# Nanobody substitutions against an OmpR family response regulator

The surface covered by the binder consists of a helix, parts of the adjacent strands and nearby loops, and it mixes hydrophobic and charged side chains. It belongs to a DNA-binding response regulator of the OmpR family from the Rhizobium/Agrobacterium group. All structures and outcomes here are computational predictions, and none has been tested experimentally.

Target sequence, possibly a single domain: MRYQRSRVLKLPLAPTIVAIAKDSALLRSLAFALEAHGYLVKPFRSWKSAKDSTRGAFCVVLDDNLPAADKVAWLADREPGVGTVLLSEDDLELAGRDPGVIVLNKPLAGPDVVTALAILKARAT

Starting nanobody (VHH): EVQLVESGGGLVQAGGSLRLSCVASGITGGLNFVAWYRQPPGNERDWVATIVGPRIFYADSVKGRFTVSRDNAKNTLYLQMNSLEPEDTATYYCWDRDRGIWGQGTLVTVSS

Folding the sequences together gives this model.
Amino acid sequence: MRYQRSRVLKLPLAPTIVAIAKDSALLRSLAFALEAHGYLVKPFRSWKSAKDSTRGAFCVVLDDNLPAADKVAWLADREPGVGTVLLSEDDLELAGRDPGVIVLNKPLAGPDVVTALAILKARAT
Amino acid sequence: EVQLVESGGGLVQAGGSLRLSCVASGITGGLNFVAWYRQPPGNERDWVATIVGPRIFYADSVKGRFTVSRDNAKNTLYLQMNSLEPEDTATYYCWDRDRGIWGQGTLVTVSS
């Protein structure tokens, strides 16, 4: 795909990913990997700071290693219709009961998040 | 009509215990995403504890002292409050996120 077909890319809008994690190295790795696949990544260190940016985003990538208040606020206030890839050490019952949430176990393999985003995109149709 | 009614508040000395109840009436499907909040006099409403599915979360200020539980046979959310301190004085509210409703509150006063 030619560079000129986006603004930086082809479509007028690169799909936005809101990435939320306390770990800055994780945010940097996510941004690097996802931007290589044509996403625009907006990194945040808390749900509170990220929440308004999730309106209109394609997806949220959320690290489960956040303070409890942040996770509860995310569960309560997450934007309808915006899917979430949850990065966790555990199999969470939430993923089995919410088609908008895919749980990935750490440590992550390189394509894992991109694959999960593709699944969420397919479910949104 | 779906309603949440809290009870069990009152006056208690510091170091004491209280158990709050929140009875949900007119519901089907049980209590899945429910929480306790509190509003100290002259202050904003603060989060206390949440149950969502199998997961339970506590505010740092109450962790280890408060225990939230629910009994879906009775459609009741509980808050066991131990080792109470004067800063726990507040009106306590239950919240059902899925139904978008709050209870009317129950006042807890902790005296020194």

Both chains are numbered sequentially, without an antibody numbering scheme. Every substitution is in the binder, and each variant is made from and compared with the best design so far, called the template. The first template is the starting nanobody, which cannot be placed reliably on the target.

## 1. Gly53Phe

Gly53 lies in CDR2 and has no defined contacts in the unplaced starting design. The variant scores below the template. It also lacks a dependable binding mode, so a ring here is not enough to establish one.

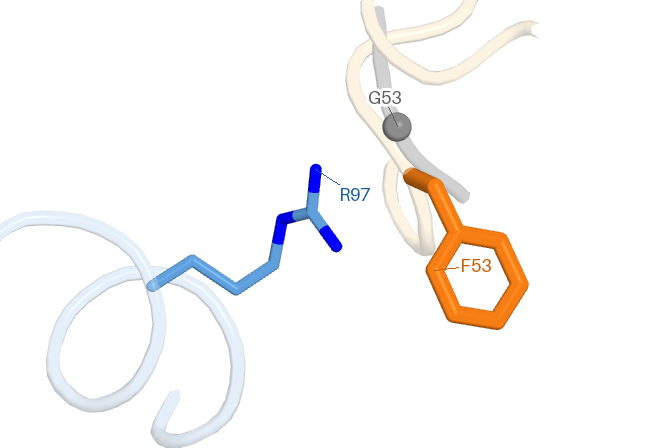
Gly53Phe near target Arg97, with the old side chain in gray, the new one in orange and the target in blue. In every panel, a dashed line is a polar contact in that particular model; the description keeps to bonds found in a majority of the models.

## 2. Val52Trp

The neighboring CDR2 residue, Val52, likewise has no assignable partners. Tryptophan brings a large predicted gain, and this variant becomes the template. The complex is now defined: Trp52 lies against target Trp74, Leu75, Leu86, Leu94, Asp98 and Val101, and hydrogen bonds to that aspartate. The indole probably anchors the loop by covering hydrophobic surface beyond the reach of valine while offering an NH donor.

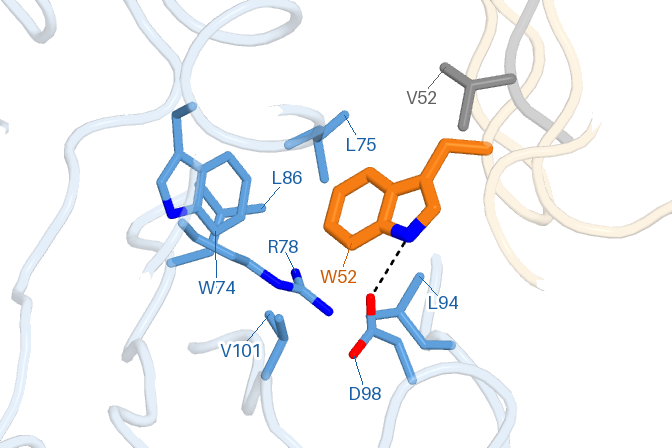
Val52Trp with target Trp74, Leu75, Leu86, Leu94, Asp98 and Val101.

## 3. Asn32Glu + Phe33Asp + Pro54Gly + Arg55Ser

In CDR1, Asn32 contacts target Arg97 and Phe33 contacts target Leu75. In CDR2, Pro54 and Arg55 meet target Leu92, and Arg55 also hydrogen bonds to its backbone and forms a salt bridge with target Asp90. The combination scores far below the template, with no reliable placement. A carboxylate beside a leucine, a looser loop and the missing salt bridge could each contribute.

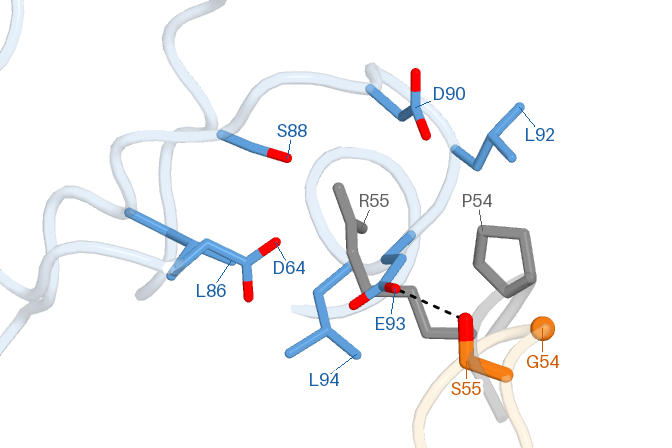
Arg55Ser and Pro54Gly with target Asp64, Asp90, Leu92, Glu93 and Leu94.

## 4. Phe33Met + Pro54Ile + Phe57Met + Trp95Phe

Phe33 and Pro54 contact target Leu75 and Leu92, respectively. Phe57 in CDR2 rests on Ala68, Lys71 and Val72 of the target helix, and Trp95 in CDR3 meets target Ala76. A large predicted loss follows, and the binding mode becomes uncertain. All the replacements are hydrophobic, which suggests that shape matters too, although no single substitution can be blamed.

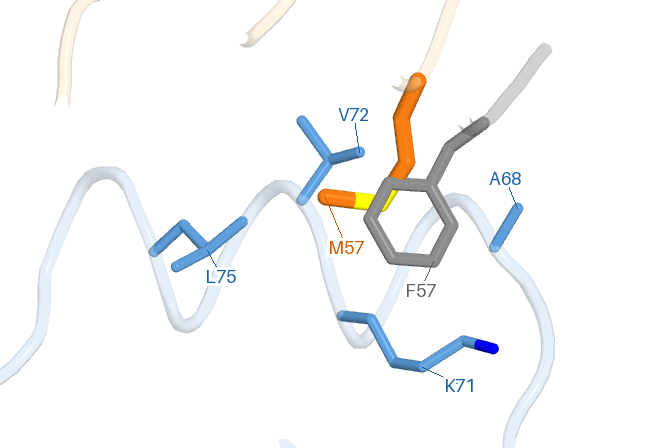
Phe57Met with target Ala68, Lys71, Val72 and Leu75.

## 5. Trp52Tyr + Gly53Phe

Trp52 occupies the hydrophobic patch and hydrogen bonds to target Asp98, while Gly53 has no consistent partner. The pair is predicted to strengthen binding and is carried forward.

Tyr52 covers less of the patch but keeps target Leu75, Leu94 and the hydrogen bond, and Phe53 lies against target Arg97. Binder Phe33, Thr50 and Pro54 gain contacts with target Ala76, Val72 and Glu93, respectively, while Asn32 leaves target Arg97 and Arg55 leaves target Leu92. Gly53Phe was unfavorable in variant 1, so it may help only once position 52 anchors the loop.

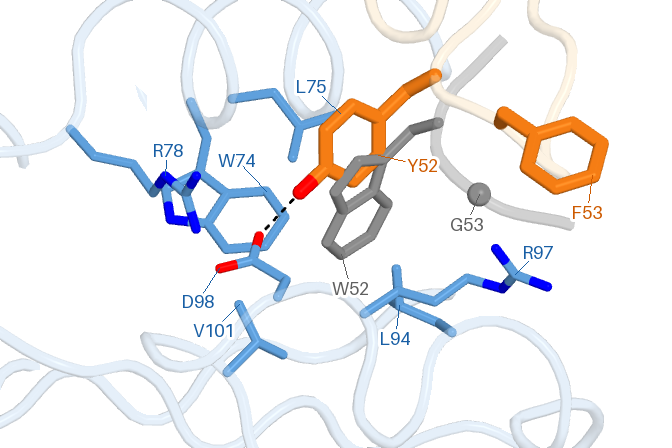
Trp52Tyr and Gly53Phe with target Trp74, Leu75, Leu94, Arg97 and Asp98.

## 6. Phe33Tyr + Tyr52Phe + Phe57Trp + Tyr58Arg

Phe33 covers target Leu75 and Ala76, Tyr52 hydrogen bonds to target Asp98, and Phe57 spans target Ala68, Lys71, Val72 and Leu75. Tyr58, also in CDR2, only grazes target Ala68. This variant falls far below the template and cannot be positioned with confidence. Phenylalanine at 52 lacks the hydrogen-bonding hydroxyl, but the other substitutions could matter as much.

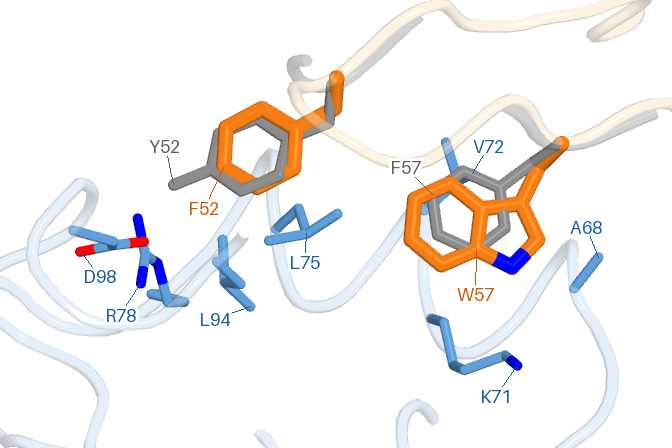
Phe57Trp and Tyr52Phe, superimposed on the template's pose, with target Lys71, Val72, Leu75, Leu94 and Asp98.

## 7. Tyr52Ile

Tyr52 contacts target Leu75 and Leu94 and hydrogen bonds to target Asp98. Isoleucine is predicted to weaken binding greatly, leaving no defined complex. Like the original valine, it is short, branched and without a side-chain donor, so hydrophobicity alone appears insufficient here.

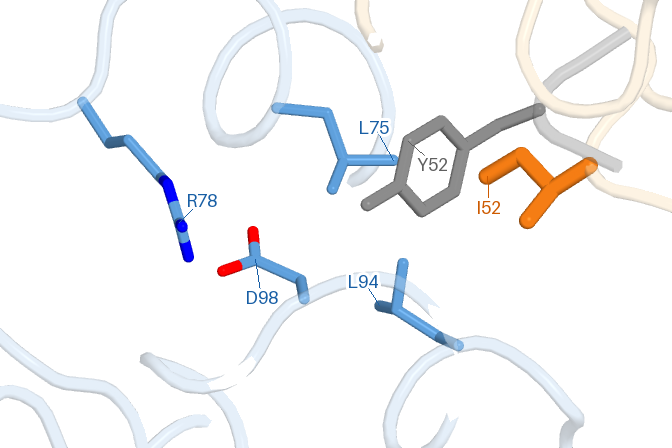
Tyr52Ile with target Leu75, Arg78, Leu94 and Asp98.

## 8. Phe53Leu

The Phe53 ring lies against target Arg97. Its replacement gives a large predicted loss. Leu53 makes only marginal contact with target Leu94 and Arg97. A flat aromatic face probably suits the arginine better than a branched aliphatic group does, perhaps through a cation–π interaction.

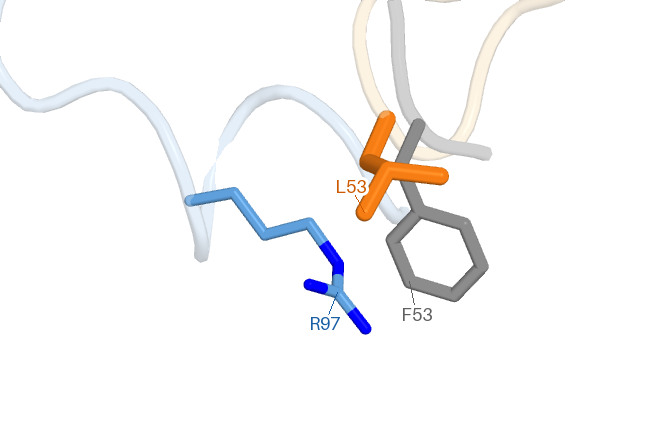
Phe53Leu with target Arg97.

## 9. Arg55Asn

In this template, Arg55 forms a salt bridge with target Asp64, despite the nearby positive charge of target Lys71. The variant scores far below the template. Asn55 contacts target Leu92 and hydrogen bonds to the backbone of target Glu93, while Pro54 takes over target Arg97 from Phe53 and Phe57 loses target Lys71. These new contacts apparently cannot make up for the salt bridge and the lost ring contacts.

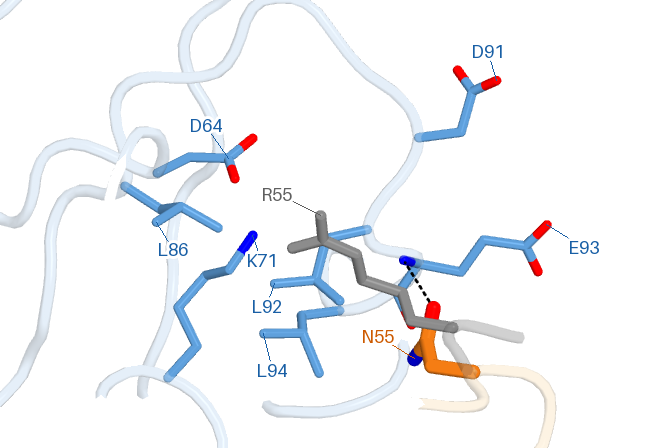
Arg55Asn with target Asp64, Lys71, Leu92 and Glu93.

## 10. Arg55Pro + Arg97Glu

Arg55 pairs with target Asp64, and binder Arg97 in CDR3 contacts target Ala76 and hydrogen bonds to its backbone. Together the substitutions are predicted to weaken binding sharply, and no trustworthy placement remains. Proline removes the salt bridge and constrains the loop, while glutamate cannot donate a hydrogen bond to a backbone carbonyl. Either could account for the result.

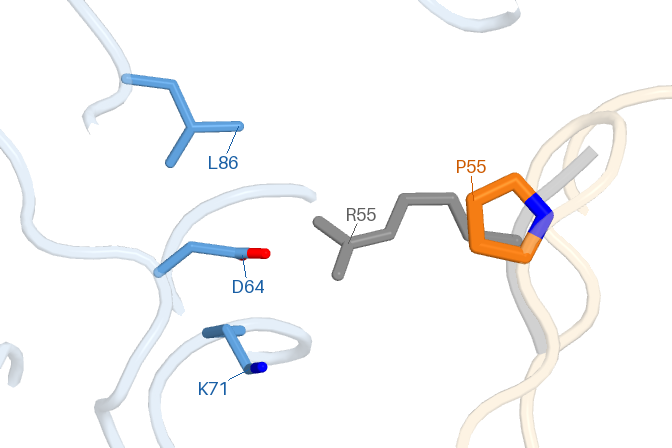
Arg55Pro, superimposed on the template's pose, with target Asp64, Lys71 and Leu86.

## 11. Tyr52Arg

Tyr52 links target Leu75 and Leu94 with the polar Asp98. Arginine scores far below it and leaves the binding mode unresolved. Although arginine could in principle pair with the aspartate, its flexible, charged side chain is probably a poor match for the leucines.

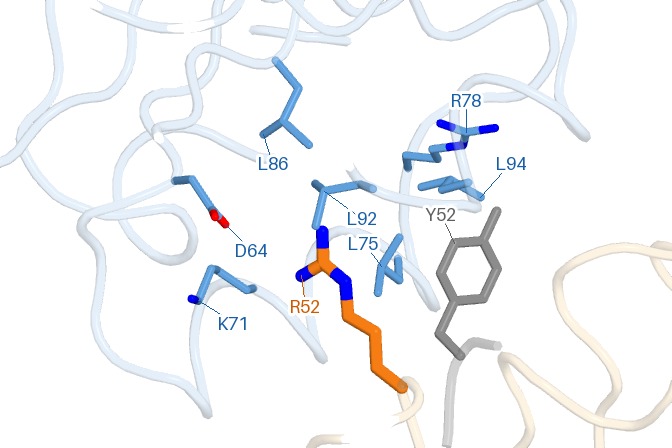
Tyr52Arg with target Asp64, Leu75, Arg78, Leu86 and Leu94.

## 12. Arg97Lys

Binder Arg97 meets target Ala76 and hydrogen bonds to its backbone. Lysine yields a predicted gain, making this variant the new template. Lys97 keeps the charge and the Ala76 contact but not the hydrogen bond. Elsewhere, Arg55 regains target Leu92 and Tyr52 loses target Leu94. These small shifts do not clearly explain the improvement.

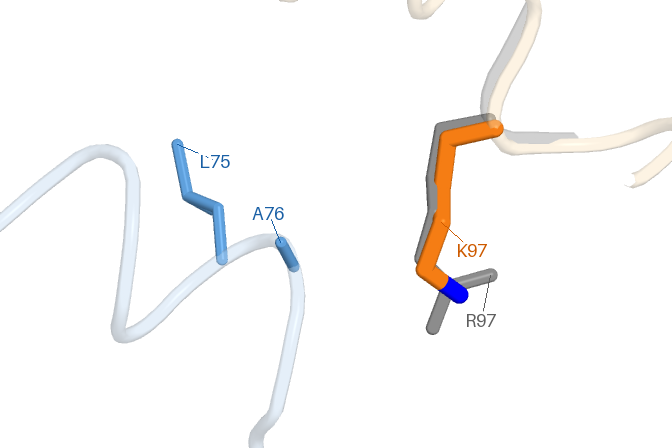
Binder Arg97Lys with target Leu75 and Ala76.

## 13. Tyr52Asp

Tyr52 now contacts target Leu75 and still hydrogen bonds to target Asp98. The result with aspartate is a large predicted loss, without a well-defined complex. The substitution removes the ring and would bring a negative charge toward both a hydrophobic patch and another carboxylate.

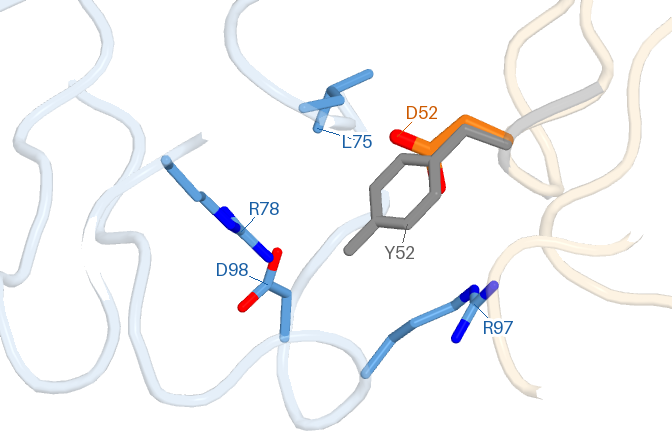
Tyr52Asp, superimposed on the template's pose, with target Leu75, Arg78, Arg97 and Asp98.

## 14. Phe33Ile + Tyr52Ser + Phe53Asn + Tyr58Leu

Phe33 covers target Leu75 and Ala76, Tyr52 reaches target Leu75 and Asp98, and Tyr58 brushes target Ala68. Phe53 lies against target Arg97 and hydrogen bonds to it through the binder's backbone. The variant scores far below the template and has no dependable placement. Losing the rings at 52 and 53 is a plausible cause, given the earlier single substitutions, but is not isolated here.

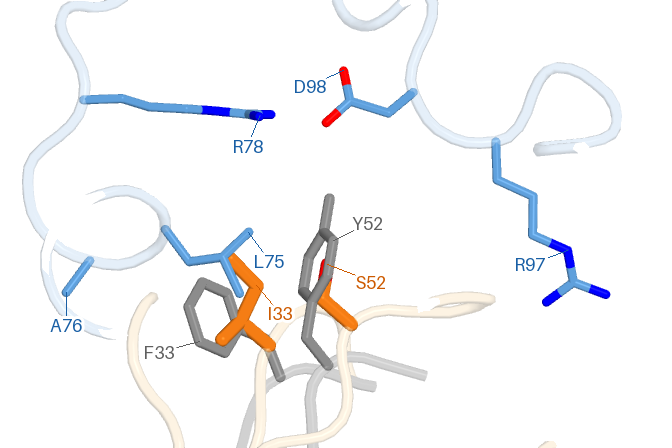
Tyr52Ser and Phe33Ile with target Leu75, Ala76, Arg97 and Asp98.

## 15. Tyr58Phe

Tyr58 sits at the edge of the interface, in faint contact with target Ala68. Removing its hydroxyl is predicted to weaken binding substantially. Phe58 makes the same marginal contact, so the interface offers no explanation for the loss.

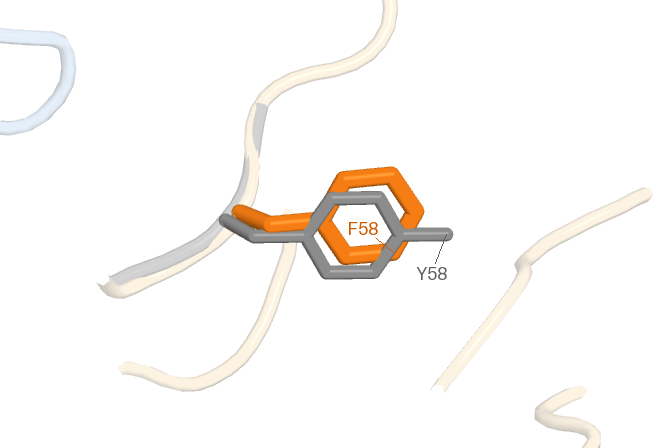
Tyr58Phe, with no target residue close enough to be drawn.

## 16. Phe33Leu + Thr50Val + Tyr52Trp + Pro54Asp

Phe33 contacts target Leu75 and Ala76, Thr50 in CDR2 meets target Val72, and Tyr52 engages target Leu75 and Asp98. Pro54 only skims target Glu93, Leu94 and Arg97. The combination scores above the template and replaces it.

Trp52 recovers the broad hydrophobic patch and keeps the hydrogen bond, and Asp54 forms a salt bridge with target Arg97. Leu33 retains only target Leu75, while Val50 offers target Val72 a fully nonpolar partner. Phe53 adds target Leu94 and Asp98, Arg55 adds target Leu94, and Phe57 loses target Leu75. Fuller burial and the new ion pair are likely contributors, though their shares cannot be separated.

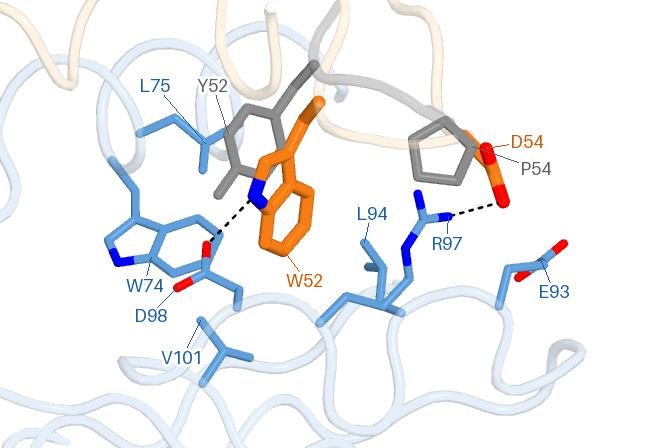
Tyr52Trp and Pro54Asp with target Trp74, Leu75, Leu94, Arg97, Asp98 and Val101.

## 17. Phe57Leu + Asp98Thr

Phe57 rests on target Ala68, Lys71 and Val72, while binder Asp98 in CDR3 lightly touches target Arg78. The pair produces a predicted loss, and the template is retained. Leu57 reaches only target Val72, and Thr98 has no persistent partner. Reduced coverage of the helix is a likely cause, although removing a negative charge near the arginine may also matter.

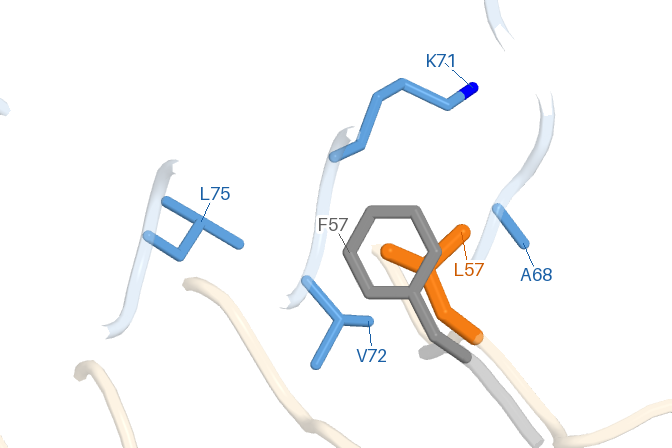
Phe57Leu with target Ala68, Lys71, Val72 and Leu75.

## The resulting design

Variant 16 is the best overall, scoring far above the starting nanobody with a confidently predicted interface. Relative to the start, it carries Phe33Leu + Thr50Val + Val52Trp + Gly53Phe + Pro54Asp + Arg97Lys.

Final sequence: EVQLVESGGGLVQAGGSLRLSCVASGITGGLNLVAWYRQPPGNERDWVAVIWFDRIFYADSVKGRFTVSRDNAKNTLYLQMNSLEPEDTATYYCWDKDRGIWGQGTLVTVSS

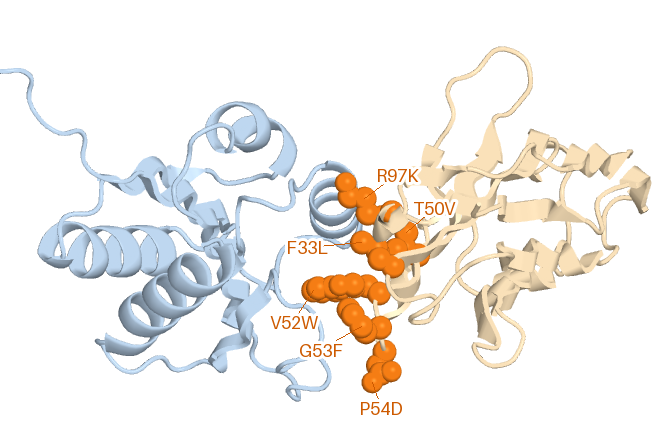
The whole final complex, with the target in pale blue, the binder in pale orange and side chains that differ from the start as orange spheres.

## What the predictions favor

CDR2 carries most of the modelled interface. The clearest preference is for an aromatic hydrogen-bond donor at position 52, either tryptophan or tyrosine, which covers the patch around target Leu75 and bonds to target Asp98. With that anchor present, the predictions favor phenylalanine at 53 against target Arg97 and arginine at 55 opposite target Asp64. Aspartate at 54 pairs with target Arg97, though it appears only in a combined variant.

Along the target helix, the best design uses hydrophobic side chains: Leu33, framework Trp47, Val50, Phe57 and Trp95. Lysine is preferred to arginine at binder position 97, and in the final complex it hydrogen bonds to the backbone of target Ala76 and Arg78.

The predictions argue against aliphatic or charged residues at 52, leucine at 53 and asparagine at 55, and less directly against shrinking Phe57. They also favor keeping Tyr58, whose hydroxyl appears to matter even though the residue scarcely meets the target.